# Mutating a minibinder against a Panacea domain

A single tyrosine is the only aromatic residue in the site that this minibinder covers. Around it lies a mostly helical surface of leucines, isoleucines, small polar side chains and acidic groups. The target is an antitoxin SocA-like Panacea domain-containing protein from the bacterial candidate phyla, and the binder has 69 residues and two helices.

Target sequence: MDSEIFGFVENTSLRNRMVATLEHVIFLTTLLKSKQSKKAQSYIYKDCIVYIASLIECVLRYKILKNFPNEKFPIKDKDYRDVKEIHRLSSEESIVWGIEKNKEIKISGGTDFCKLNEIAKDKSIIDFSTFENCEEIRKWRNTIHIVDTEEKEIFNEKDLEKASNTLLNLCS

Starting binder sequence: NSNMTREELKAEIAKISNEIHFVRFRYRLKVAMSANDDDDESEEKIEELKKELKKLNKELEDAKRKLAQ

A model of the two together, with the target as the first chain:
């Protein structure tokens, strides 16, 4: 049997895509063997981290679905029902009351990283330290969204080390 | 001269092989990141990973030899 970092992933098609993504990260790191400006190094580190974050997201989704297939999970978002207006303050504001409850979701391919991370922590799939690392790495990946207000601009080897160690710990 | 069963030896080989993959990935990554930077902390970590790989490869060879008997 082929012993791989992602050997715990039973779905062969998924495992092969994960392995290919990890090999892509290795390829990007080979660019560091040439002389690179600090700016270029930062770009290479950022690209590696983006792919590693996607692998972490994939591992979290896989572990949740394996341990809790078809289960619904409460999330921070709220549902409101039986809402009644008590008092109208203006054309745009009123005082209301109603019943508030947490929304529940079923994990799917569309469930975002933030929700996966929260669920994995709440179900003890990951400890708090790992949850914090995954949140930080998720936020680092989000820097690819151009409409960001304030984000990390420079990436270095310690950042990549943190991301890679987090992934490997999830897979061990 | 171990008293491990054949199945226990197969499981140990799989475990060691998997650990080699983890350590080799950490080694490849650290070497690549240190290519433009020559500091003592990086050299020390690279040497530590090399030693661990050597130890694991020896353990793997030993387990495979026992299984072949």

The binder starts out with its first helix lying across the site. At one end, its His21 meets the target's Glu4, and its Phe22 and Phe25 cover a greasy patch that includes the target's Ile5 and Leu168. Further along, the binder's Arg26 and Lys30 reach the target's Asn165 and Glu161, while its Met33 rests against that tyrosine, Tyr45.

All structures here are computed, and every effect comes from comparing predictions, with nothing measured. Each candidate carries one or more mutations and is judged against the parent, the best design up to that point.

## H21Y

The first candidate, H21Y, is predicted to destabilize the complex. The binder's His21 lies against Glu4 near the target's N-terminus, but with tyrosine there the binder cannot be placed reliably. The larger ring may be hard to accommodate, though there is no trustworthy structure in which to check. The starting design remains the parent.

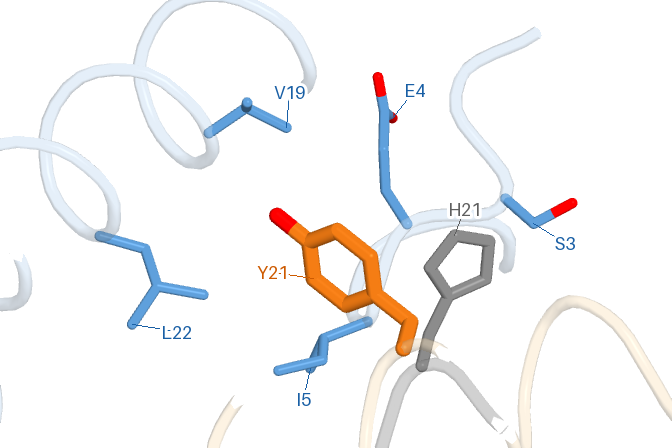
H21Y near the target's Ser3, Glu4 and Ile5, with the old side chain in gray, the new one in orange and target residues in blue. The close-ups each come from a single predicted structure, whose polar contacts are dashed; the discussion ignores those that don't recur across predictions.

## F25L/R26L/A35S

Together, F25L/R26L/A35S are also predicted to destabilize the complex. In the parent, Phe25 spans the target's Ile5, Leu22, Ile26 and Leu168, Arg26 hydrogen-bonds to the target's Asn165, and Ala35 touches the target's Lys33. The candidate's position on the target is uncertain. Shrinking the ring and removing the charge could each do harm, and this comparison cannot separate them.

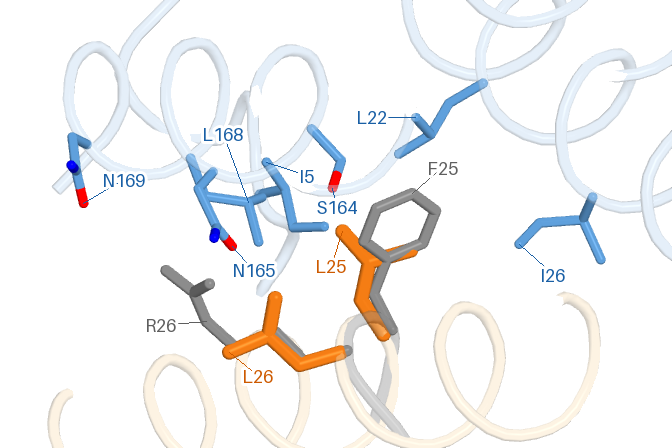
F25L and R26L overlaid on the parent's pose, near the target's Ile5, Leu22, Ile26, Asn165 and Leu168.

## A32N

A32N is predicted to stabilize the complex by a large margin. The binder's Ala32, late in the first helix, offers only a methyl group to the target's Thr29. Asparagine keeps that contact, adds a hydrogen bond to the same threonine and extends to the target's Thr30.

Threonine carries both a methyl and a hydroxyl, so a compact amide that can nestle against it and hydrogen-bond is a plausible match. With only one mutation involved, the gain belongs to Asn32, and this candidate becomes the parent.

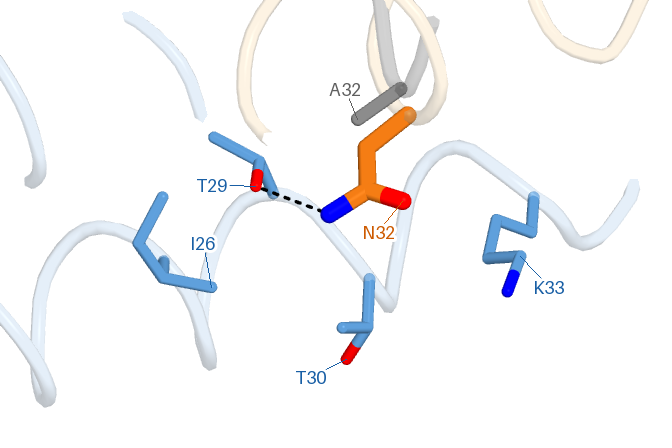
A32N beside the target's Ile26, Thr29, Thr30 and Lys33.

## H21D/D37N/D39S

The combination H21D/D37N/D39S is predicted to stabilize the complex further. Asp21 stays against the target's Glu4, as histidine did, and adds a hydrogen bond to its backbone, where NH groups can donate to a carboxylate. Next door, the binder's Phe22 picks up the target's Leu168.

In the binder's loop, Asp37 sat close to the target's Glu157, and neutral Asn37 removes that pairing of like charges. Position 39 has no lasting target contact either way. The new bond and the relief of repulsion are both reasonable explanations, and neither is isolated. All three mutations pass into the new parent.

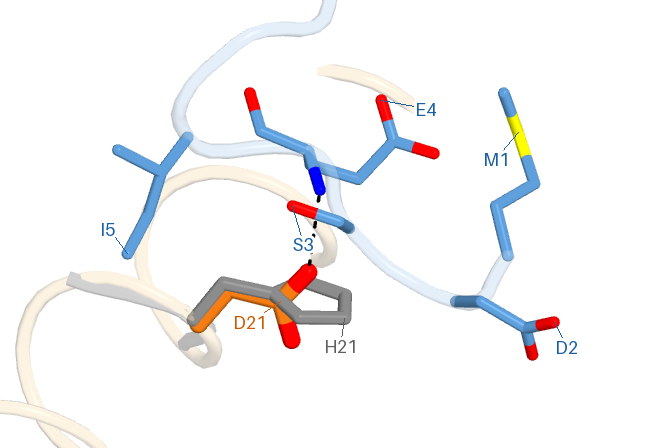
H21D alongside the target's N-terminal residues, Met1 through Ile5.

## R26K

With R26K, the predicted stability of the complex is essentially unchanged. The binder's arginine hydrogen-bonds to the target's Asn165 and leans on Leu168, whereas lysine keeps only the leucine contact. That hydrogen bond therefore looks dispensable, at least when a long, positively charged side chain remains. The parent keeps Arg26.

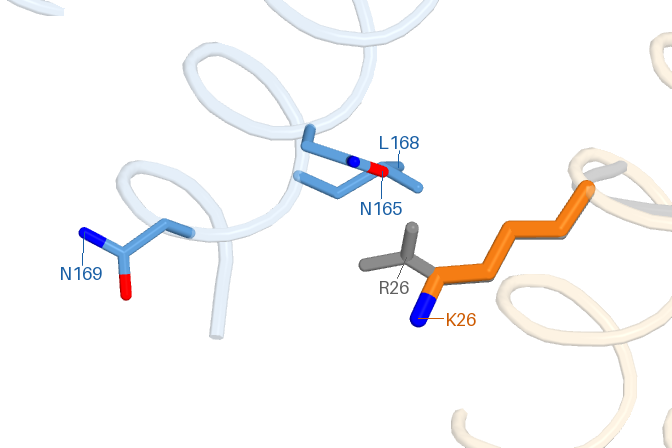
R26K next to the target's Asn165, Leu168 and Asn169.

## R26L

Putting leucine at the same position, R26L, is predicted to destabilize the complex. The shorter side chain touches the target's Ser164 and leaves both Asn165 and Leu168.

Contacts shift elsewhere too. The binder's Phe22 loses the target's Ser172 and its Phe25 loses Ile5, while its Ser17 gains Glu4 and its Asn18 trades the backbone of Glu4 for those of Phe6 and Cys171. Since lysine also gives up the Asn165 bond, the likelier cost is lost reach or charge.

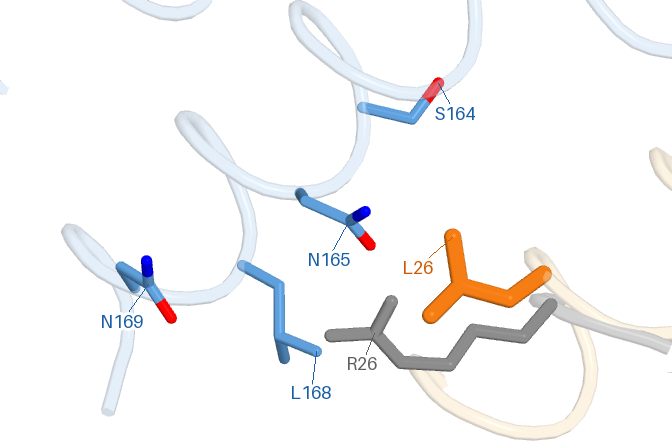
R26L with the target's Ser164, Asn165, Leu168 and Asn169.

## D21K/M33K/N36Q

A large destabilization of the complex is predicted for D21K/M33K/N36Q. In the parent, Asp21 bonds to the backbone of the target's Glu4, Met33 fits among the target's Tyr45, Glu157, Leu160 and Glu161, and Asn36 bonds to the target's backbone from Leu32 to Ser34.

No dependable arrangement emerges for the candidate. Lysine cannot accept a hydrogen bond as aspartate does, and at position 33 it puts a charge into a partly greasy niche, but the blame cannot be assigned to any one mutation.

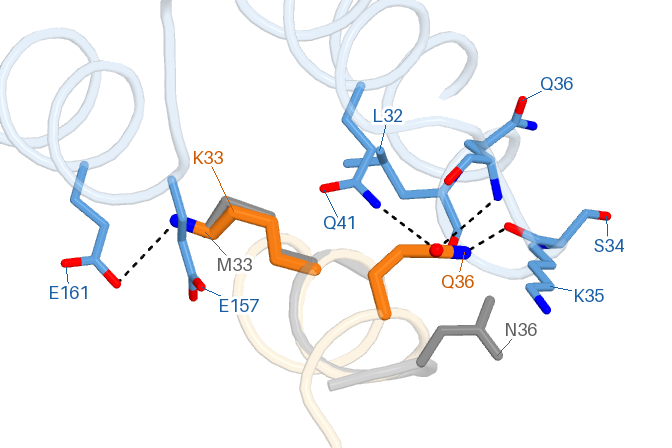
N36Q and M33K near the target's Leu32, Ser34, Glu157 and Glu161.

## R28E/N36A/E61A

R28E/N36A/E61A leaves the complex about as stable as before in the prediction. The binder's Arg28 rests on the target's Ile26, while glutamate only grazes Ile26 and Met1. Ala36 cannot make asparagine's side-chain hydrogen bonds and simply sits against the target's Leu32. Position 61, on the binder's second helix, stays clear of the target. The lost contacts seem to cost little, and the parent stands.

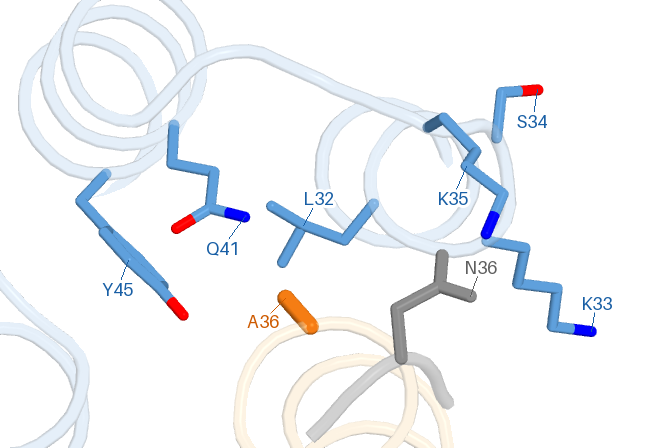
N36A near the target's Leu32, Lys33, Ser34 and Lys35.

## A14K/F22I/R28E

Nor does A14K/F22I/R28E appreciably alter predicted stability. Lys14 forms a salt bridge with the target's Glu4, where alanine had no steady contact. Ile22 keeps the target's Leu168 and Ser172 but loses Ile5 and Cys171, which the phenyl ring reached, and the binder's Asp21 now touches Ile5.

Glu28 again only brushes the target's Ile26. Gains and losses may cancel, or each may be small. None of these mutations is kept from this candidate.

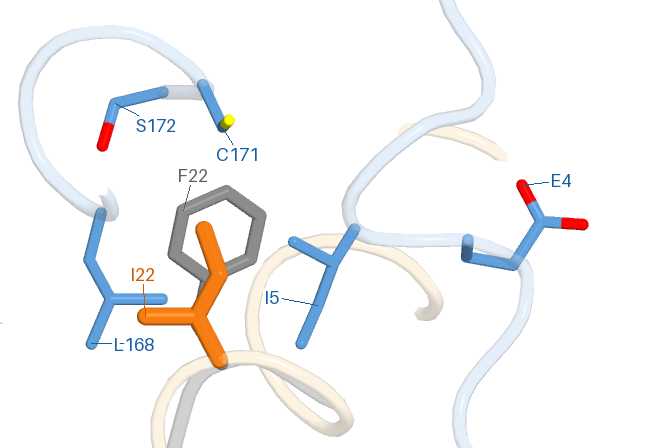
F22I among the target's Ile5, Leu168, Cys171 and Ser172.

## N36A

On its own, N36A is predicted to be neutral for the complex. The binder's loop gives up its hydrogen bonds to the backbone of the target's Leu32, Lys33 and Ser34, leaving a methyl group against Leu32. Such bonds at the edge of an interface compete with water, which may be why they seem worth so little. Asn36 stays in the parent.

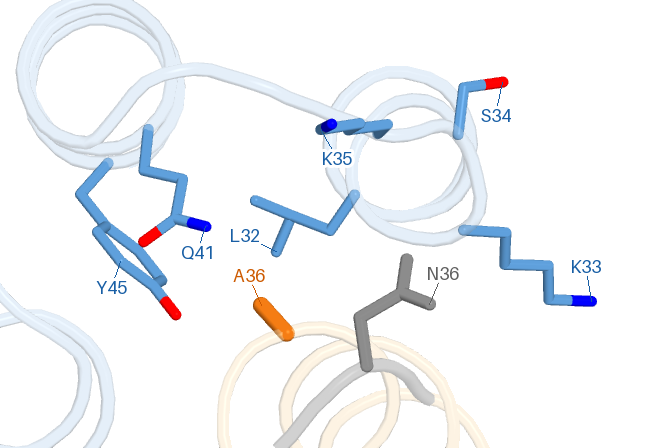
N36A beside the target's Leu32 to Lys35, with Gln41 and Tyr45 also drawn.

## F22I/N32F/M33L

F22I/N32F/M33L is predicted to destabilize the complex severely. Ile22 shows the same reduced footprint as before. Phe32 covers the target's Thr29, Thr30 and Lys33 but cannot hydrogen-bond to Thr29, and Leu33 keeps the target's Tyr45, Glu157 and Glu161 while losing Leu160.

Nearby, the binder's Ala35 and Asn36 let go of the target's Lys33, and Asn36 also loses Ser34. New hydrogen bonds from the binder's Asn18 and Arg26, to the target's Ile5 backbone and Asn169, do not compensate. Because F22I was tolerated in another combination, suspicion falls on positions 32 and 33.

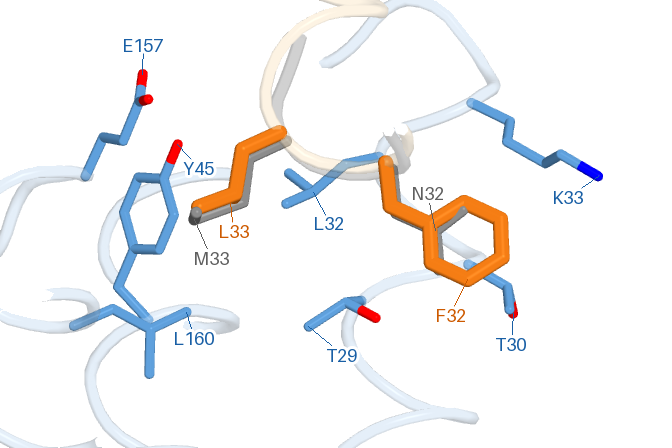
M33L and N32F near the target's Thr29, Thr30, Lys33, Tyr45 and Leu160.

## R26F

The prediction for R26F is a destabilized complex. The binder's new ring lies against the target's Ser164, Asn165 and Leu168, with no hydrogen bond to Asn165. Touching Leu168 is evidently not enough. With leucine and phenylalanine both worse and lysine tolerated, this position appears to prefer a flexible, positively charged side chain, perhaps because the nearby surface is polar and includes the target's Glu161.

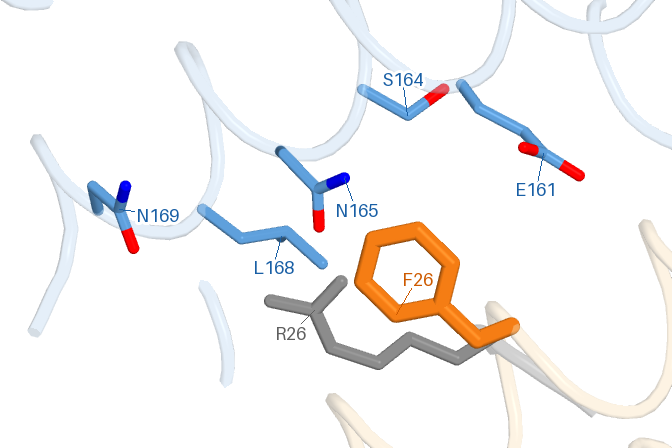
R26F with the target's Glu161, Ser164, Asn165 and Leu168.

## F22Y/K30R/M33H

Combining F22Y/K30R/M33H is predicted to destabilize the complex greatly. The parent's Phe22 sits by the target's Ile5 and Leu168, its Lys30 forms salt bridges with the target's Glu157 and Glu161, and its Met33 fills the niche by Tyr45.

The candidate's placement is too uncertain for new contacts to be read. The mutations add a hydroxyl to a greasy patch, reshape a charge and replace a pliable chain with a polar ring, and any of these could contribute.

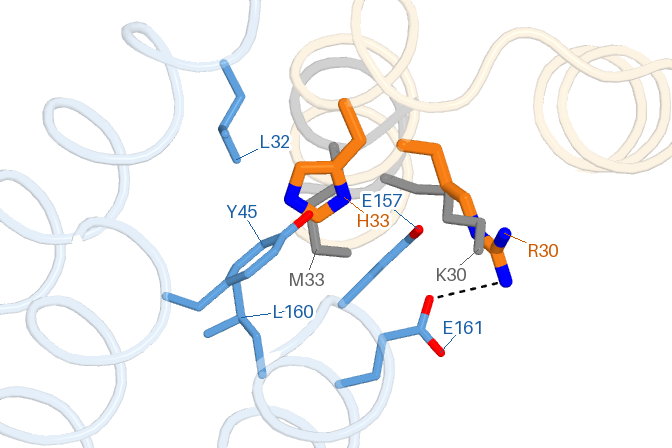
M33H and K30R near the target's Tyr45, Glu157, Leu160 and Glu161.

## F22I/R26K/D62E

F22I/R26K/D62E is predicted to stabilize the complex. Ile22 holds on to the target's Leu168 and Ser172 while losing Ile5 and Cys171, and Lys26 keeps Leu168 without the bond to Asn165. Position 62, on the second helix, has no steady target contact. Elsewhere, the binder's Ser17 meets the target's Glu4, and its Asn18 bonds to the backbone of Cys171.

R26K was neutral alone, as was F22I with A14K/R28E. The smaller side chains may together let the helix settle differently, but the contacts do not establish the cause. This candidate becomes the parent.

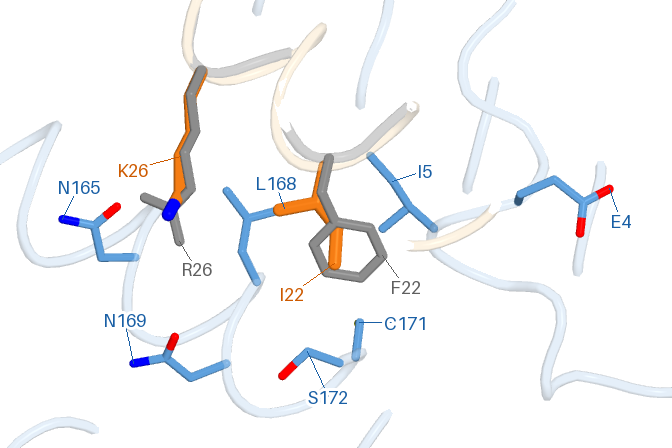
F22I and R26K near the target's Ile5, Asn165, Leu168, Cys171 and Ser172.

## Y27R/S42A/K66E

No real change in stability is predicted for Y27R/S42A/K66E. Position 27 is on the binder's first helix and the others are on its second, and none engages the target steadily before or after. Even a charge reversal seems to pass unnoticed away from the interface, and the parent is retained.

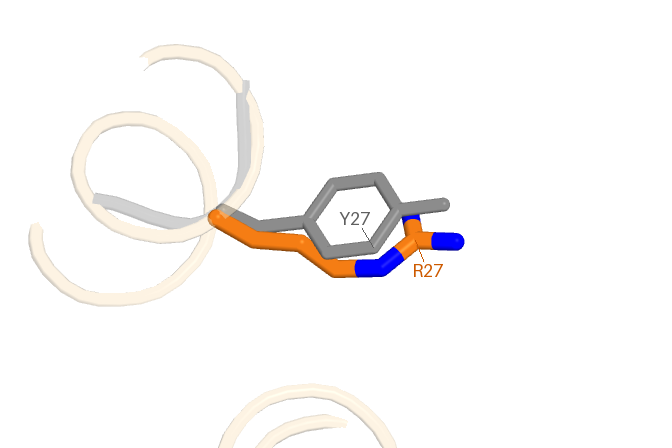
Y27R on the binder, with no target residue close enough to be drawn.

## N3G/A14K/K50E

The complex is predicted to fare about the same with N3G/A14K/K50E. The binder's positions 3 and 50 remain out of contact, while Lys14 once more forms a salt bridge with the target's Glu4. That bridge has now appeared in two combinations without a gain, suggesting that this peripheral ion pair adds little. The candidate is set aside.

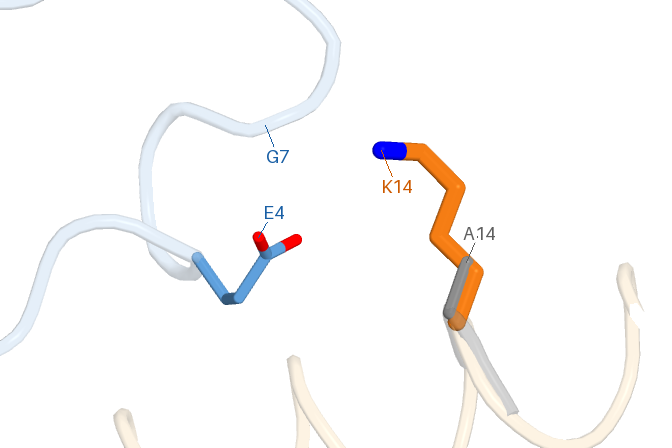
A14K with the target's Glu4 and Gly7.

## E7A

E7A has no appreciable effect on the predicted stability of the complex. This position lies early in the binder's first helix, where neither glutamate nor alanine makes a persistent target contact, so the charge has no evident role at the interface. The parent keeps Glu7.

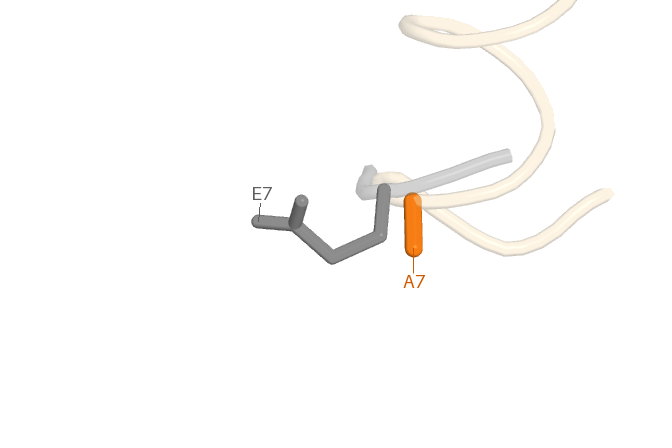
E7A on the binder, with no target residue within drawing range.

## N18Q/R28E/N36A

For N18Q/R28E/N36A, predicted stability stays level with the parent's. Gln18 keeps a bond to the backbone of the target's Cys171, switches its other backbone partner from Glu4 to Ile5, and lies against both of those residues. Glu28 forfeits the salt bridges that Arg28 makes in this parent with the target's Asp2 and Glu23, and hardly reaches Ile26.

Ala36 loses its backbone bonds and only skims the target's Leu32 and Gln41, while the binder's Asp21 and Ile22 slip away from the target's Asp2 and Ser172. The contacts do not explain why these losses cost so little. The parent is unchanged.

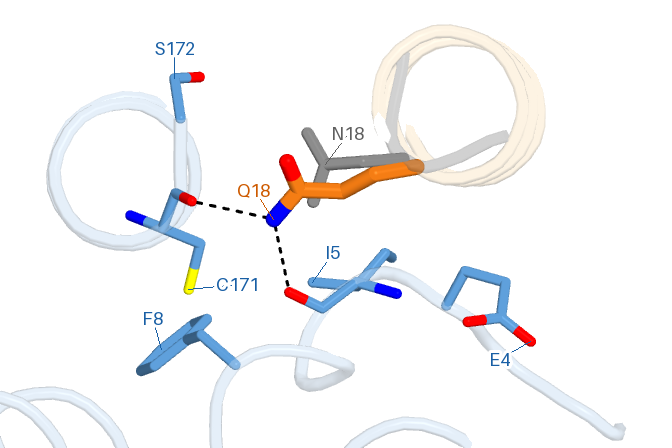
N18Q near the target's Glu4, Ile5, Phe8, Cys171 and Ser172.

## What this target wants from a binder

The best design overall carries H21D/F22I/R26K/A32N/D37N/D39S/D62E. It is predicted to form a far more stable complex than the starting design, with a confidently modelled interface.

Final binder sequence: NSNMTREELKAEIAKISNEIDIVRFKYRLKVNMSANNDSDESEEKIEELKKELKKLNKELEEAKRKLAQ

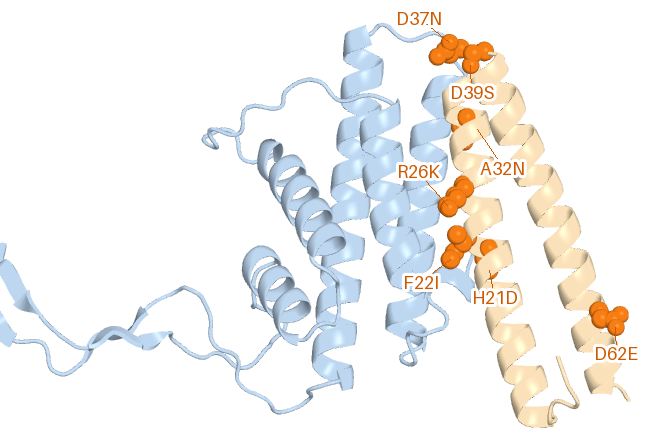
The final complex, with the target in pale blue, the binder in pale orange and side chains that differ from the start as orange spheres.

The predictions favor a binder helix with a greasy center and well-matched polar groups around it. The clearest preference is asparagine at binder position 32, hydrogen-bonding to the target's Thr29. In the center, the binder's Phe25 covers the target's Ile5, Leu22, Ile26 and Leu168, helped by Leu29 and by isoleucine or phenylalanine at 22. Methionine at 33 appears to suit the Tyr45 niche: every candidate replacing it fares much worse, though always with other mutations present.

Position 26 favors lysine or arginine, and the binder's Lys30 pairs with the target's Glu157 and Glu161. Aspartate at 21, bonded to the target's Glu4 backbone, and a neutral residue at 37 are favored as part of a group. The predictions argue against tyrosine at 21 and leucine or phenylalanine at 26, and less directly against a bulky ring at 32. They are largely indifferent to the hydrogen bonds of the binder's Asn36, its salt bridges from positions 14 and 28, and most changes facing away from the target.